The binder covers a patch of strands and adjoining loops on a C1q domain-containing protein from Patiria miniata. All structures and binding outcomes here are computed from models of the complex, not measured.

Target: MKIYVATIISIALLLGNSVNFGDSTPQVRRVDRSSRLARFETRDLRVLVGLLARETSVNQRVAFTAVRTTNTDVSTSNDTPLPFEKTETLLPGTSFDLKTGTFTCSVPGTYVFMFSALKFHPSSDLFVFLRKNGDIVVTSISTDSIHNEQVSGSAVLALQQGDTVYLTLYGKAFSGSWQQTTFSGFLLYPE

Starting 64-residue minibinder: MKKVTEDDVIKAHRKAKKAYDKYRKENDIDNDDEEFEYDLKDPDLPTFIFFFKGKTATVIPLKN

Folding the sequences together gives this model.
């Protein structure tokens, strides 16, 4: 459920500069559901997804879903990618290395990435960094001190051949037989 | 421009969360169903935009 809001915001930011960069006043603002971004209805997202699915060619299918399946409290060092234990999806020709948790682009184009991780420990913060070639693209954060909390994020990225995309953590992420920590991506448009 | 570091994001989040928590308290916001945005501008940090909902946030570095 939280994925939809993060995905819409990420797509809007990448597709244009209509996100309000010109306001220089550092204030917290309520995101109105009737705002320009909040008026991006579920119907519009469904239509957009349908149009994008028709644009993908049979010969340029790139997709993966990687999961962590063992109970591990892990904090990676700054640039050390979060590893994964298996793929639920790995289409032929998709380069994803489980040991480094790294997607390597072979088909230049526009990609969608999604991630989710479980913050398990009370009184600890979890930051999940999505990185492109080491650069932090988007970060999702949970600071819930009372409950376990799922931390999720998404991004749409233009990639060139050889570009890498991976996750790093600050804090502890948990995953067990319910596979609560995941990383997925797919090719939206070839270049 | 310097690359955004993990430490930059952690420091920026600390400042942004303080502002977010103050805003919630001042406006009597108890629910976790609403999303809030905050454009953090600090001369010692890269520019970030934060999206807060309840106890979670998403943050994106902005290019200058």
């Amino acid at each position: 459920m939280k994925i939809y809001v993060a995905t819409i915001i990420s797509i809007a930011l990448l597709l244009g500069n209509s996100v309000n960069f010109g306001d220089s006043t550092p204030q917290v603002r309520r995101v109105d559901r009737s705002s320009r971004l909040a008026r991006f209805e579920t119907r519009d997202l469904r239509v957009l997804v349908g149009l994008l699915a028709r644009e993908t060619s049979v010969n340029q299918r790139v997709a993966f879903t990687a999961v962590r399946t063992t109970n591990t409290d892990v904090s990676t060092s700054n640039d050390t990618p979060l590893p994964f234990e298996k793929t639920e999806t790995l289409l032929p020709g998709t380069s994803f290395d489980l040991k480094t948790g790294t997607f390597t682009c072979s088909v230049p184009g526009t990609y969608v990435f999604m991630f989710s991780a479980l913050k398990f420990h009370p009184s600890s913060d979890l930051f999940v960094f999505l990185r492109k070639n080491g650069d932090i693209v988007v970060t999702s954060i949970s600071t819930d001190s009372i409950h376990n909390e799922q931390v999720s994020g998404s991004a749409v990225l233009a990639l060139q051949q050889g570009d890498t995309v991976y996750l790093t953590l600050y804090g502890k992420a948990f995953s067990g037989s319910w596979q609560q920590t995941t990383f997925s991506g797919f090719l939206l448009y070839p270049e | 421009m310097k690359k955004v570091t993990e430490d930059d994001v952690i420091k920026a989040h600390r400042k942004a969360k303080k502002a977010y928590d103050k805003y919630r308290k001042e406006n009597d916001i108890d629910n976790d169903d609403e999303e809030f945005e905050y454009d953090l501008k600090d001369p010692d940090l890269p520019t970030f935009i934060f999206f807060f909902k309840g106890k979670t946030a998403t943050v994106i570095p902005l290019k200058n």

Each variant makes swaps in the parent sequence, the best binder design so far, and replaces it only if predicted to bind better.

## Variant 1

Problem: What do K41F and V59E do to predicted affinity?

Solution: They lower it sharply, and no reliable pose emerges. Binder V59 packs against target T139 and shares a backbone hydrogen bond with it, so glutamate may bring charge into a close-fitting strand pairing. K41 has no steady contact, but the two effects cannot be separated.

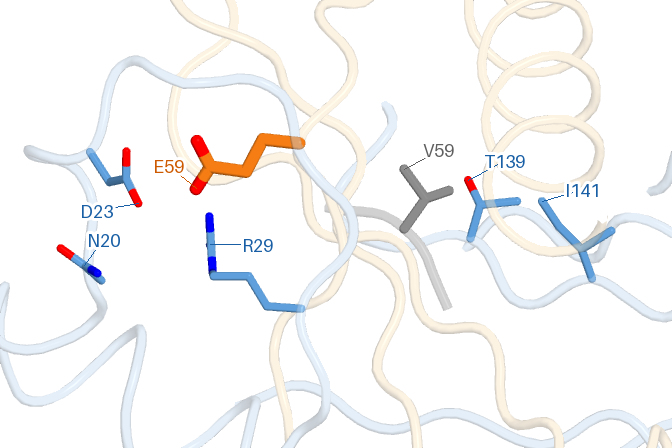
V59E on the parent's pose near target T139 and I141, with the old side chain gray, the new one orange and target residues blue. Only one of the repeated predictions is pictured each time, with dashes for its possible hydrogen bonds; the text goes by what most predictions agree on, which may be fewer bonds.

## Variant 2

Problem: True or false: D39Q with A57G is predicted to outperform the parent sequence.

Solution: False, it falls far behind, with no dependable placement. Binder D39 only grazes the target, while A57 hydrogen-bonds to the backbone of target I141. Glycine can make that bond too, but its flexibility may loosen the strand.

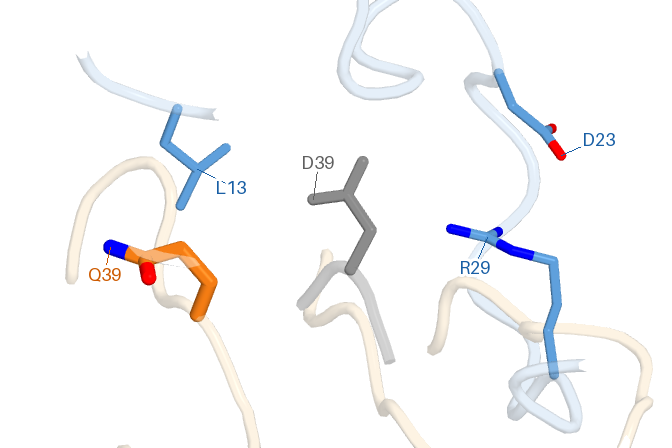
D39Q on the parent's pose, with target L13, D23 and R29.

## Variant 3

Problem: Do E6N and V59W sacrifice predicted binding strength?

Solution: Yes, heavily, and the pose becomes uncertain. Binder E6 lies against target F129 and Y170 and forms a salt bridge with R131. Asparagine may be too short to cover those rings, while tryptophan may crowd target T139.

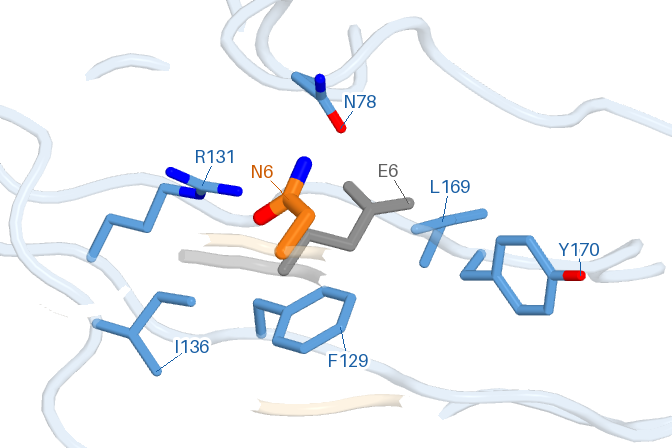
E6N on the parent's pose, with target F129, R131 and Y170.

## Variant 4

Problem: Up, down or flat: how do I10E, E37D, F51V and L62P affect modeled binding?

Solution: Far down, without a trustworthy pose. I10E puts charge where the binder's helix meets target F127 and Y170, a plausible cost. The other swaps confound this: E37 pairs with target R29, F51 touches target I9 and L13, and L62 has no regular contact.

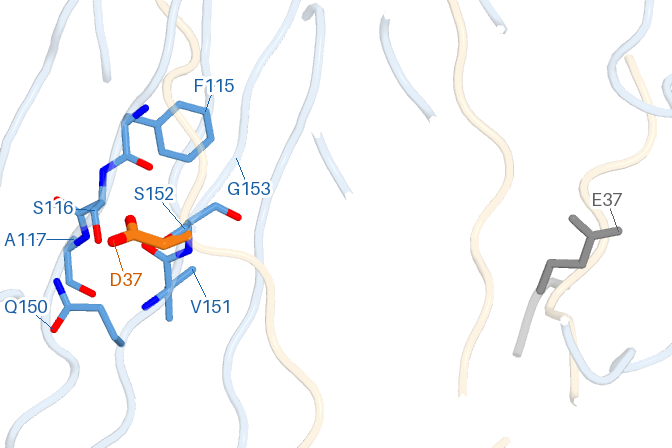
E37D on the parent's pose, with target F115 to A117 and Q150 to G153.

## Variant 5

Problem: Is it correct that K55R with I60V outperforms the parent sequence in predicted binding?

Solution: Incorrect; it underperforms badly and cannot be placed reliably. Binder K55 hydrogen-bonds to target T143 and rests on D144, while I60 brushes target V137 and V138. Both swaps are conservative, and these contacts do not explain so large a loss.

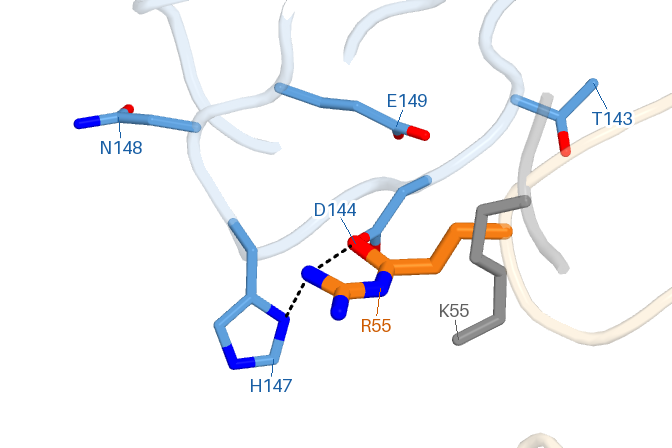
K55R with target T143, D144 and E149.

## Variant 6

Problem: What do V9I, Y38F, D39A and K55I do to expected affinity?

Solution: They lower it, leaving the pose in doubt. Binder V9 sits among target F127, F129 and T139, where a larger side chain may fit poorly. K55I removes a positive charge beside target D144, and the other swaps trim side chains near target P26 and Q27. Any could contribute.

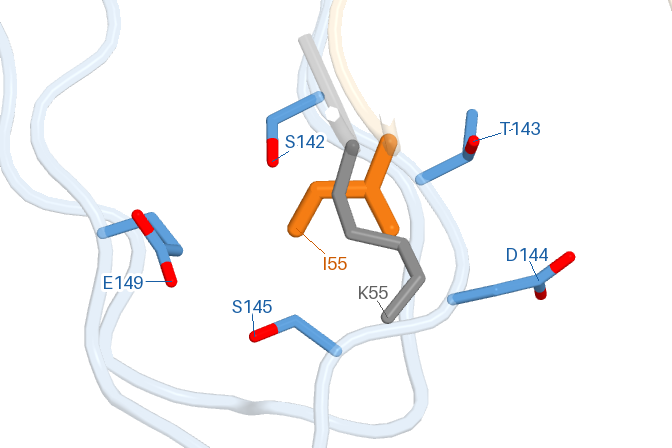
K55I with target T143, D144 and E149.

## Variant 7

Problem: True or false: Y20H, F36I, E37P and I60L together improve predicted binding.

Solution: False, it drops steeply, with no convincing pose. Binder F36 packs along target V28 to R30, and E37 pairs with the backbone of target R29. Proline lacks an amide hydrogen and could disrupt that pairing. Y20 and I60 make only glancing contacts.

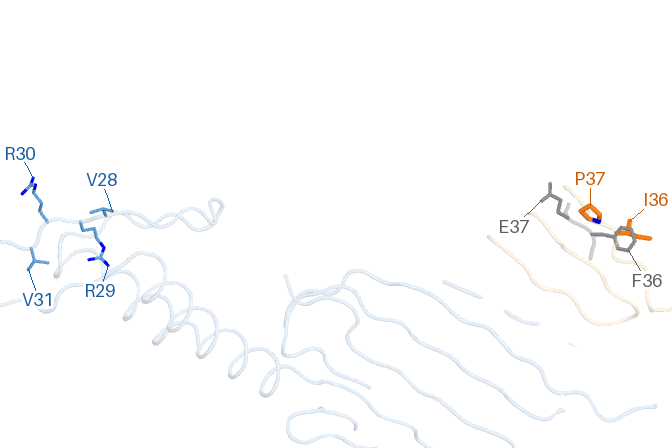
E37P and F36I with target V28 to V31.

## Variant 8

Problem: Do E37D and K41F sacrifice modeled binding strength?

Solution: Yes. The pose shifts, and binder D37 loses the backbone bond to target R29 and the packing on R29 and V31. Aspartate suits strands less well than glutamate, which may contribute. F41, like the lysine before it, finds no steady partner.

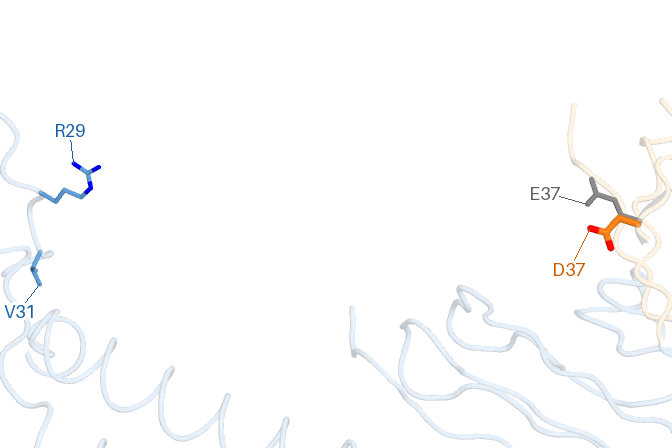
E37D with target R29 and V31.

## Variant 9

Problem: Up, down or flat: how do K17G and I60L affect predicted binding?

Solution: Far down, with the placement unresolved. Glycine removes the side chain that rests on target T143 and may weaken the binder's helix. I60L also appears in variant 7, so it remains a suspect despite that position's light contact.

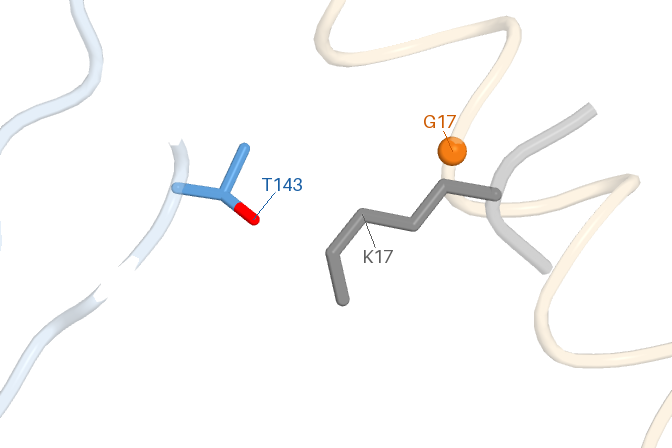
K17G on the parent's pose, with target T143.

## Variant 10

Problem: Is it correct that D33E with I49L outperforms the parent sequence in modeled binding?

Solution: Correct, and both swaps carry forward. Neither position holds a steady target contact before or after, so direct contacts do not explain the gain. The pose shifts, suggesting an indirect effect on how the binder sits.

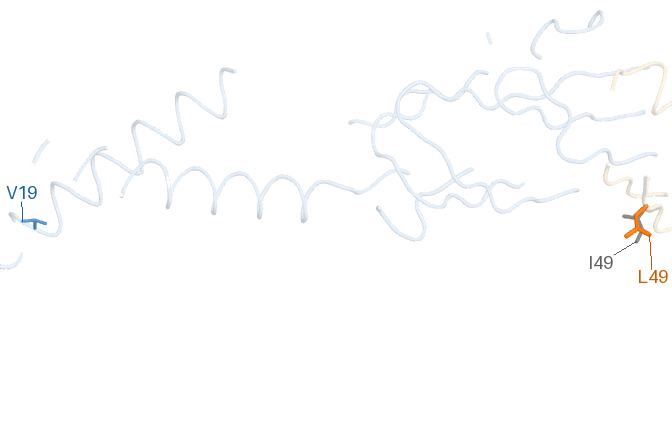
I49L with target V19.

## Variant 11

Problem: What do A19V and T56K do to predicted affinity?

Solution: They raise it, and both join the parent sequence. Binder K56 keeps threonine's packing on target E149 and adds a hydrogen bond to the backbone of target Q150. A long, positive side chain plausibly suits this acidic neighborhood. Position 19 stays off the interface, though an indirect contribution is possible.

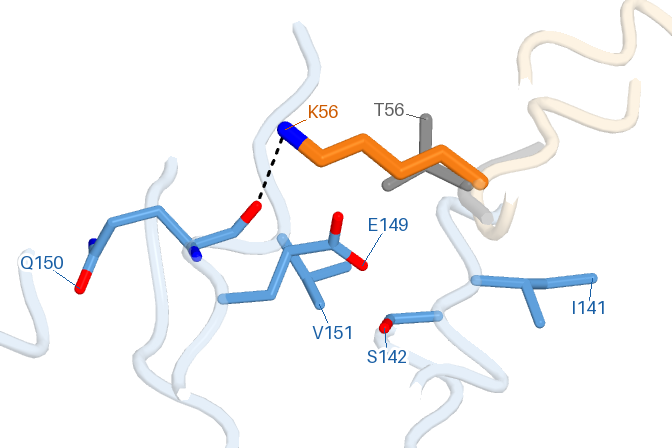
T56K with target E149 and Q150.

## Variant 12

Problem: True or false: V4A, K17L, T58S and I60Q together are expected to bind better than the parent sequence.

Solution: False, they are predicted to do much worse, and no firm pose appears. K17L puts a hydrophobic side chain against polar target T143. The other swaps alter light contacts along target I136 to S140 and remove beta-branched residues, possibly weakening the binder's pairing strand at 58 and 60.

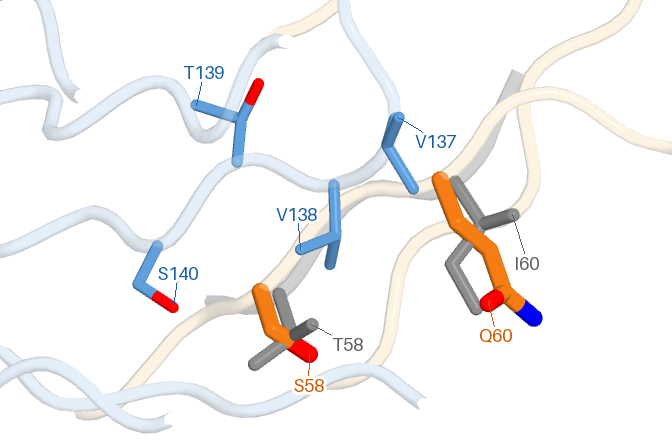
T58S and I60Q on the parent's pose, with target V137 to S140.

## Variant 13

Problem: Do K2R, E6K, F51V and V59A sacrifice predicted binding strength?

Solution: No, it improves, and all four are kept. Binder K6 gives up the salt bridge to target R131 but packs on Y170 as well as F129, where the parent's E6 now packs only on F129. Lysine's long chain may suit these rings.

Binder A59 retains the backbone bond to target T139 while losing valine's packing, now on I141. Given the glutamate and tryptophan variants, this site may prefer small residues. Positions 2 and 51 make no steady contact on either side of the change, and no swap earns sole credit.

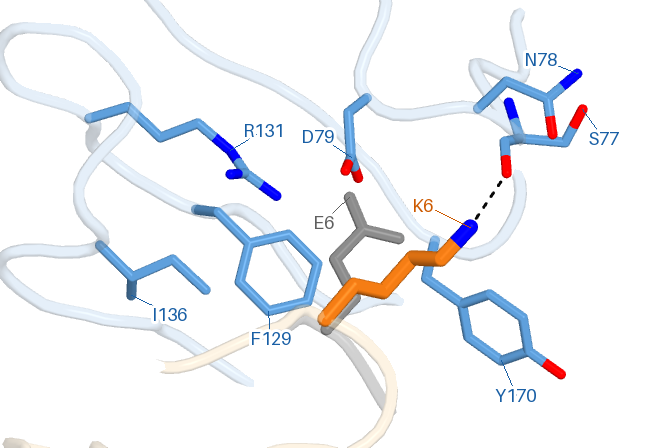
E6K with target F129, R131 and Y170.

## Variant 14

Problem: Up, down or flat: how do K6A, E37H, K55N and T58S affect expected binding?

Solution: Far down. Binder A6 keeps target F129 but trades Y170 for N78, again suggesting that length matters here. N55 retains its bonds to target T143 and adds one to D144, yet loses the positive charge. An extra hydrogen bond is no guarantee of improvement. Position 37 remains out of contact, and S58 only skims the target.

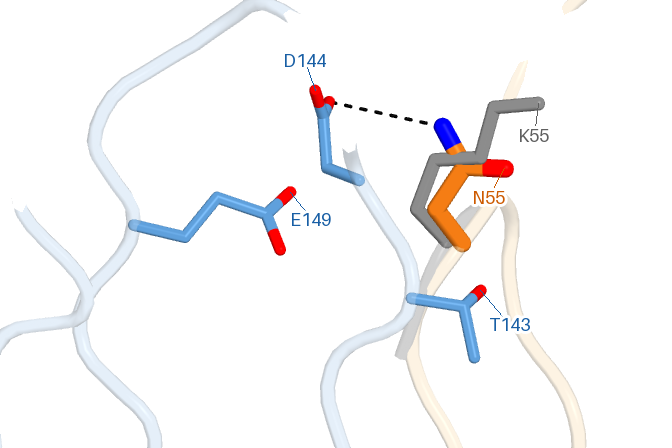
K55N with target T143, D144 and E149.

## Variant 15

Problem: Is it correct that K3R, V4N, E37R and K55V together outperform the parent sequence in predicted binding?

Solution: Incorrect; they fall far short, with no credible pose. K55V removes the charge near target D144. K3R keeps the charge but reshapes the salt-bridge partner of target D135. Binder V4 grazes target I136 and E37 has no stable contact, so the lysine swaps are likelier, though unproven, causes.

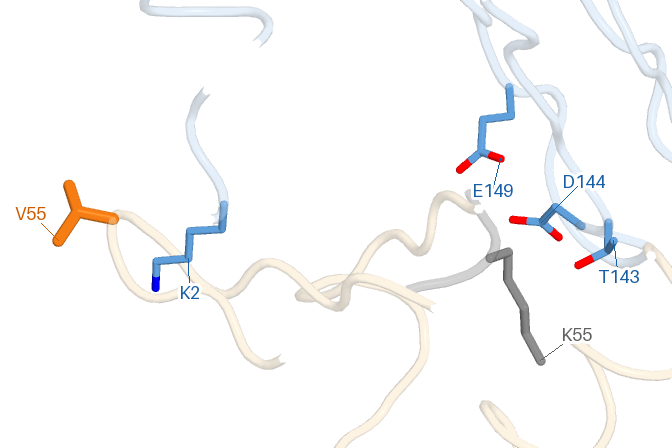
K55V on the parent's pose, with target T143, D144 and E149.

## Variant 16

Problem: What do K3G and F50V do to modeled affinity?

Solution: They lower it greatly, and the pose is unreliable. Glycine cannot make lysine's salt bridge to target D135. Binder F50 only brushes target I141, but shrinking it could disturb the binder's own fold.

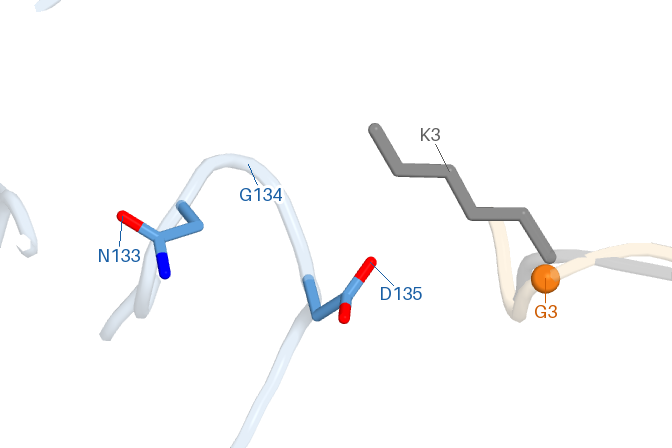
K3G on the parent's pose, with target N133, G134 and D135.

## What the target wants

The best design is variant 13, carrying K2R, E6K, A19V, D33E, I49L, F51V, T56K and V59A. It is predicted to bind far better than the start, with a confidently modeled interface.

Final sequence: MRKVTKDDVIKAHRKAKKVYDKYRKENDIDNDEEEFEYDLKDPDLPTFLFVFKGKKATAIPLKN

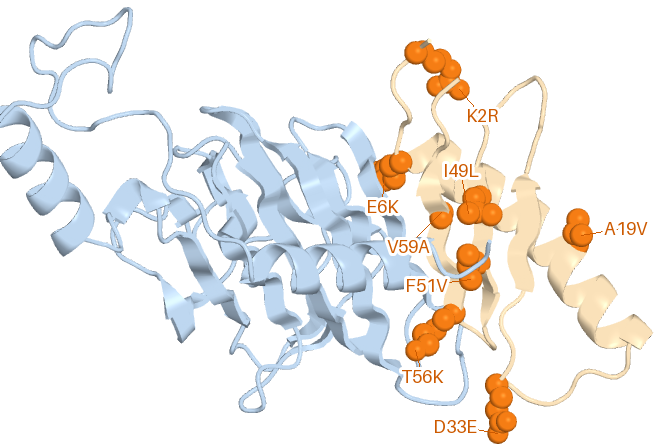
The final complex, with the target pale blue, the binder pale orange and side chains that differ from the start as orange spheres.

The predictions favor a binder helix covering target F127, F129, I141 and Y170, using a long side chain at 6, hydrophobic V9 and I10, and the ring of H13. Alongside it, they favor backbone pairing from binder 55, 57 and 59 to target T143, I141 and T139, with small alanines at 57 and 59. Lysines line the edges: binder K3 against target D135, K17 against T143, K55 against D144 and K56 against E149. The starting contacts with target P26 to V31 are absent from the final interface.

Because swaps always come in groups, the cautions are tentative. The predictions disfavor variants with short side chains at binder position 6, acid at 10, glycine at 57, acid or great bulk at 59, or replacements for K3, K17, K55 or I60.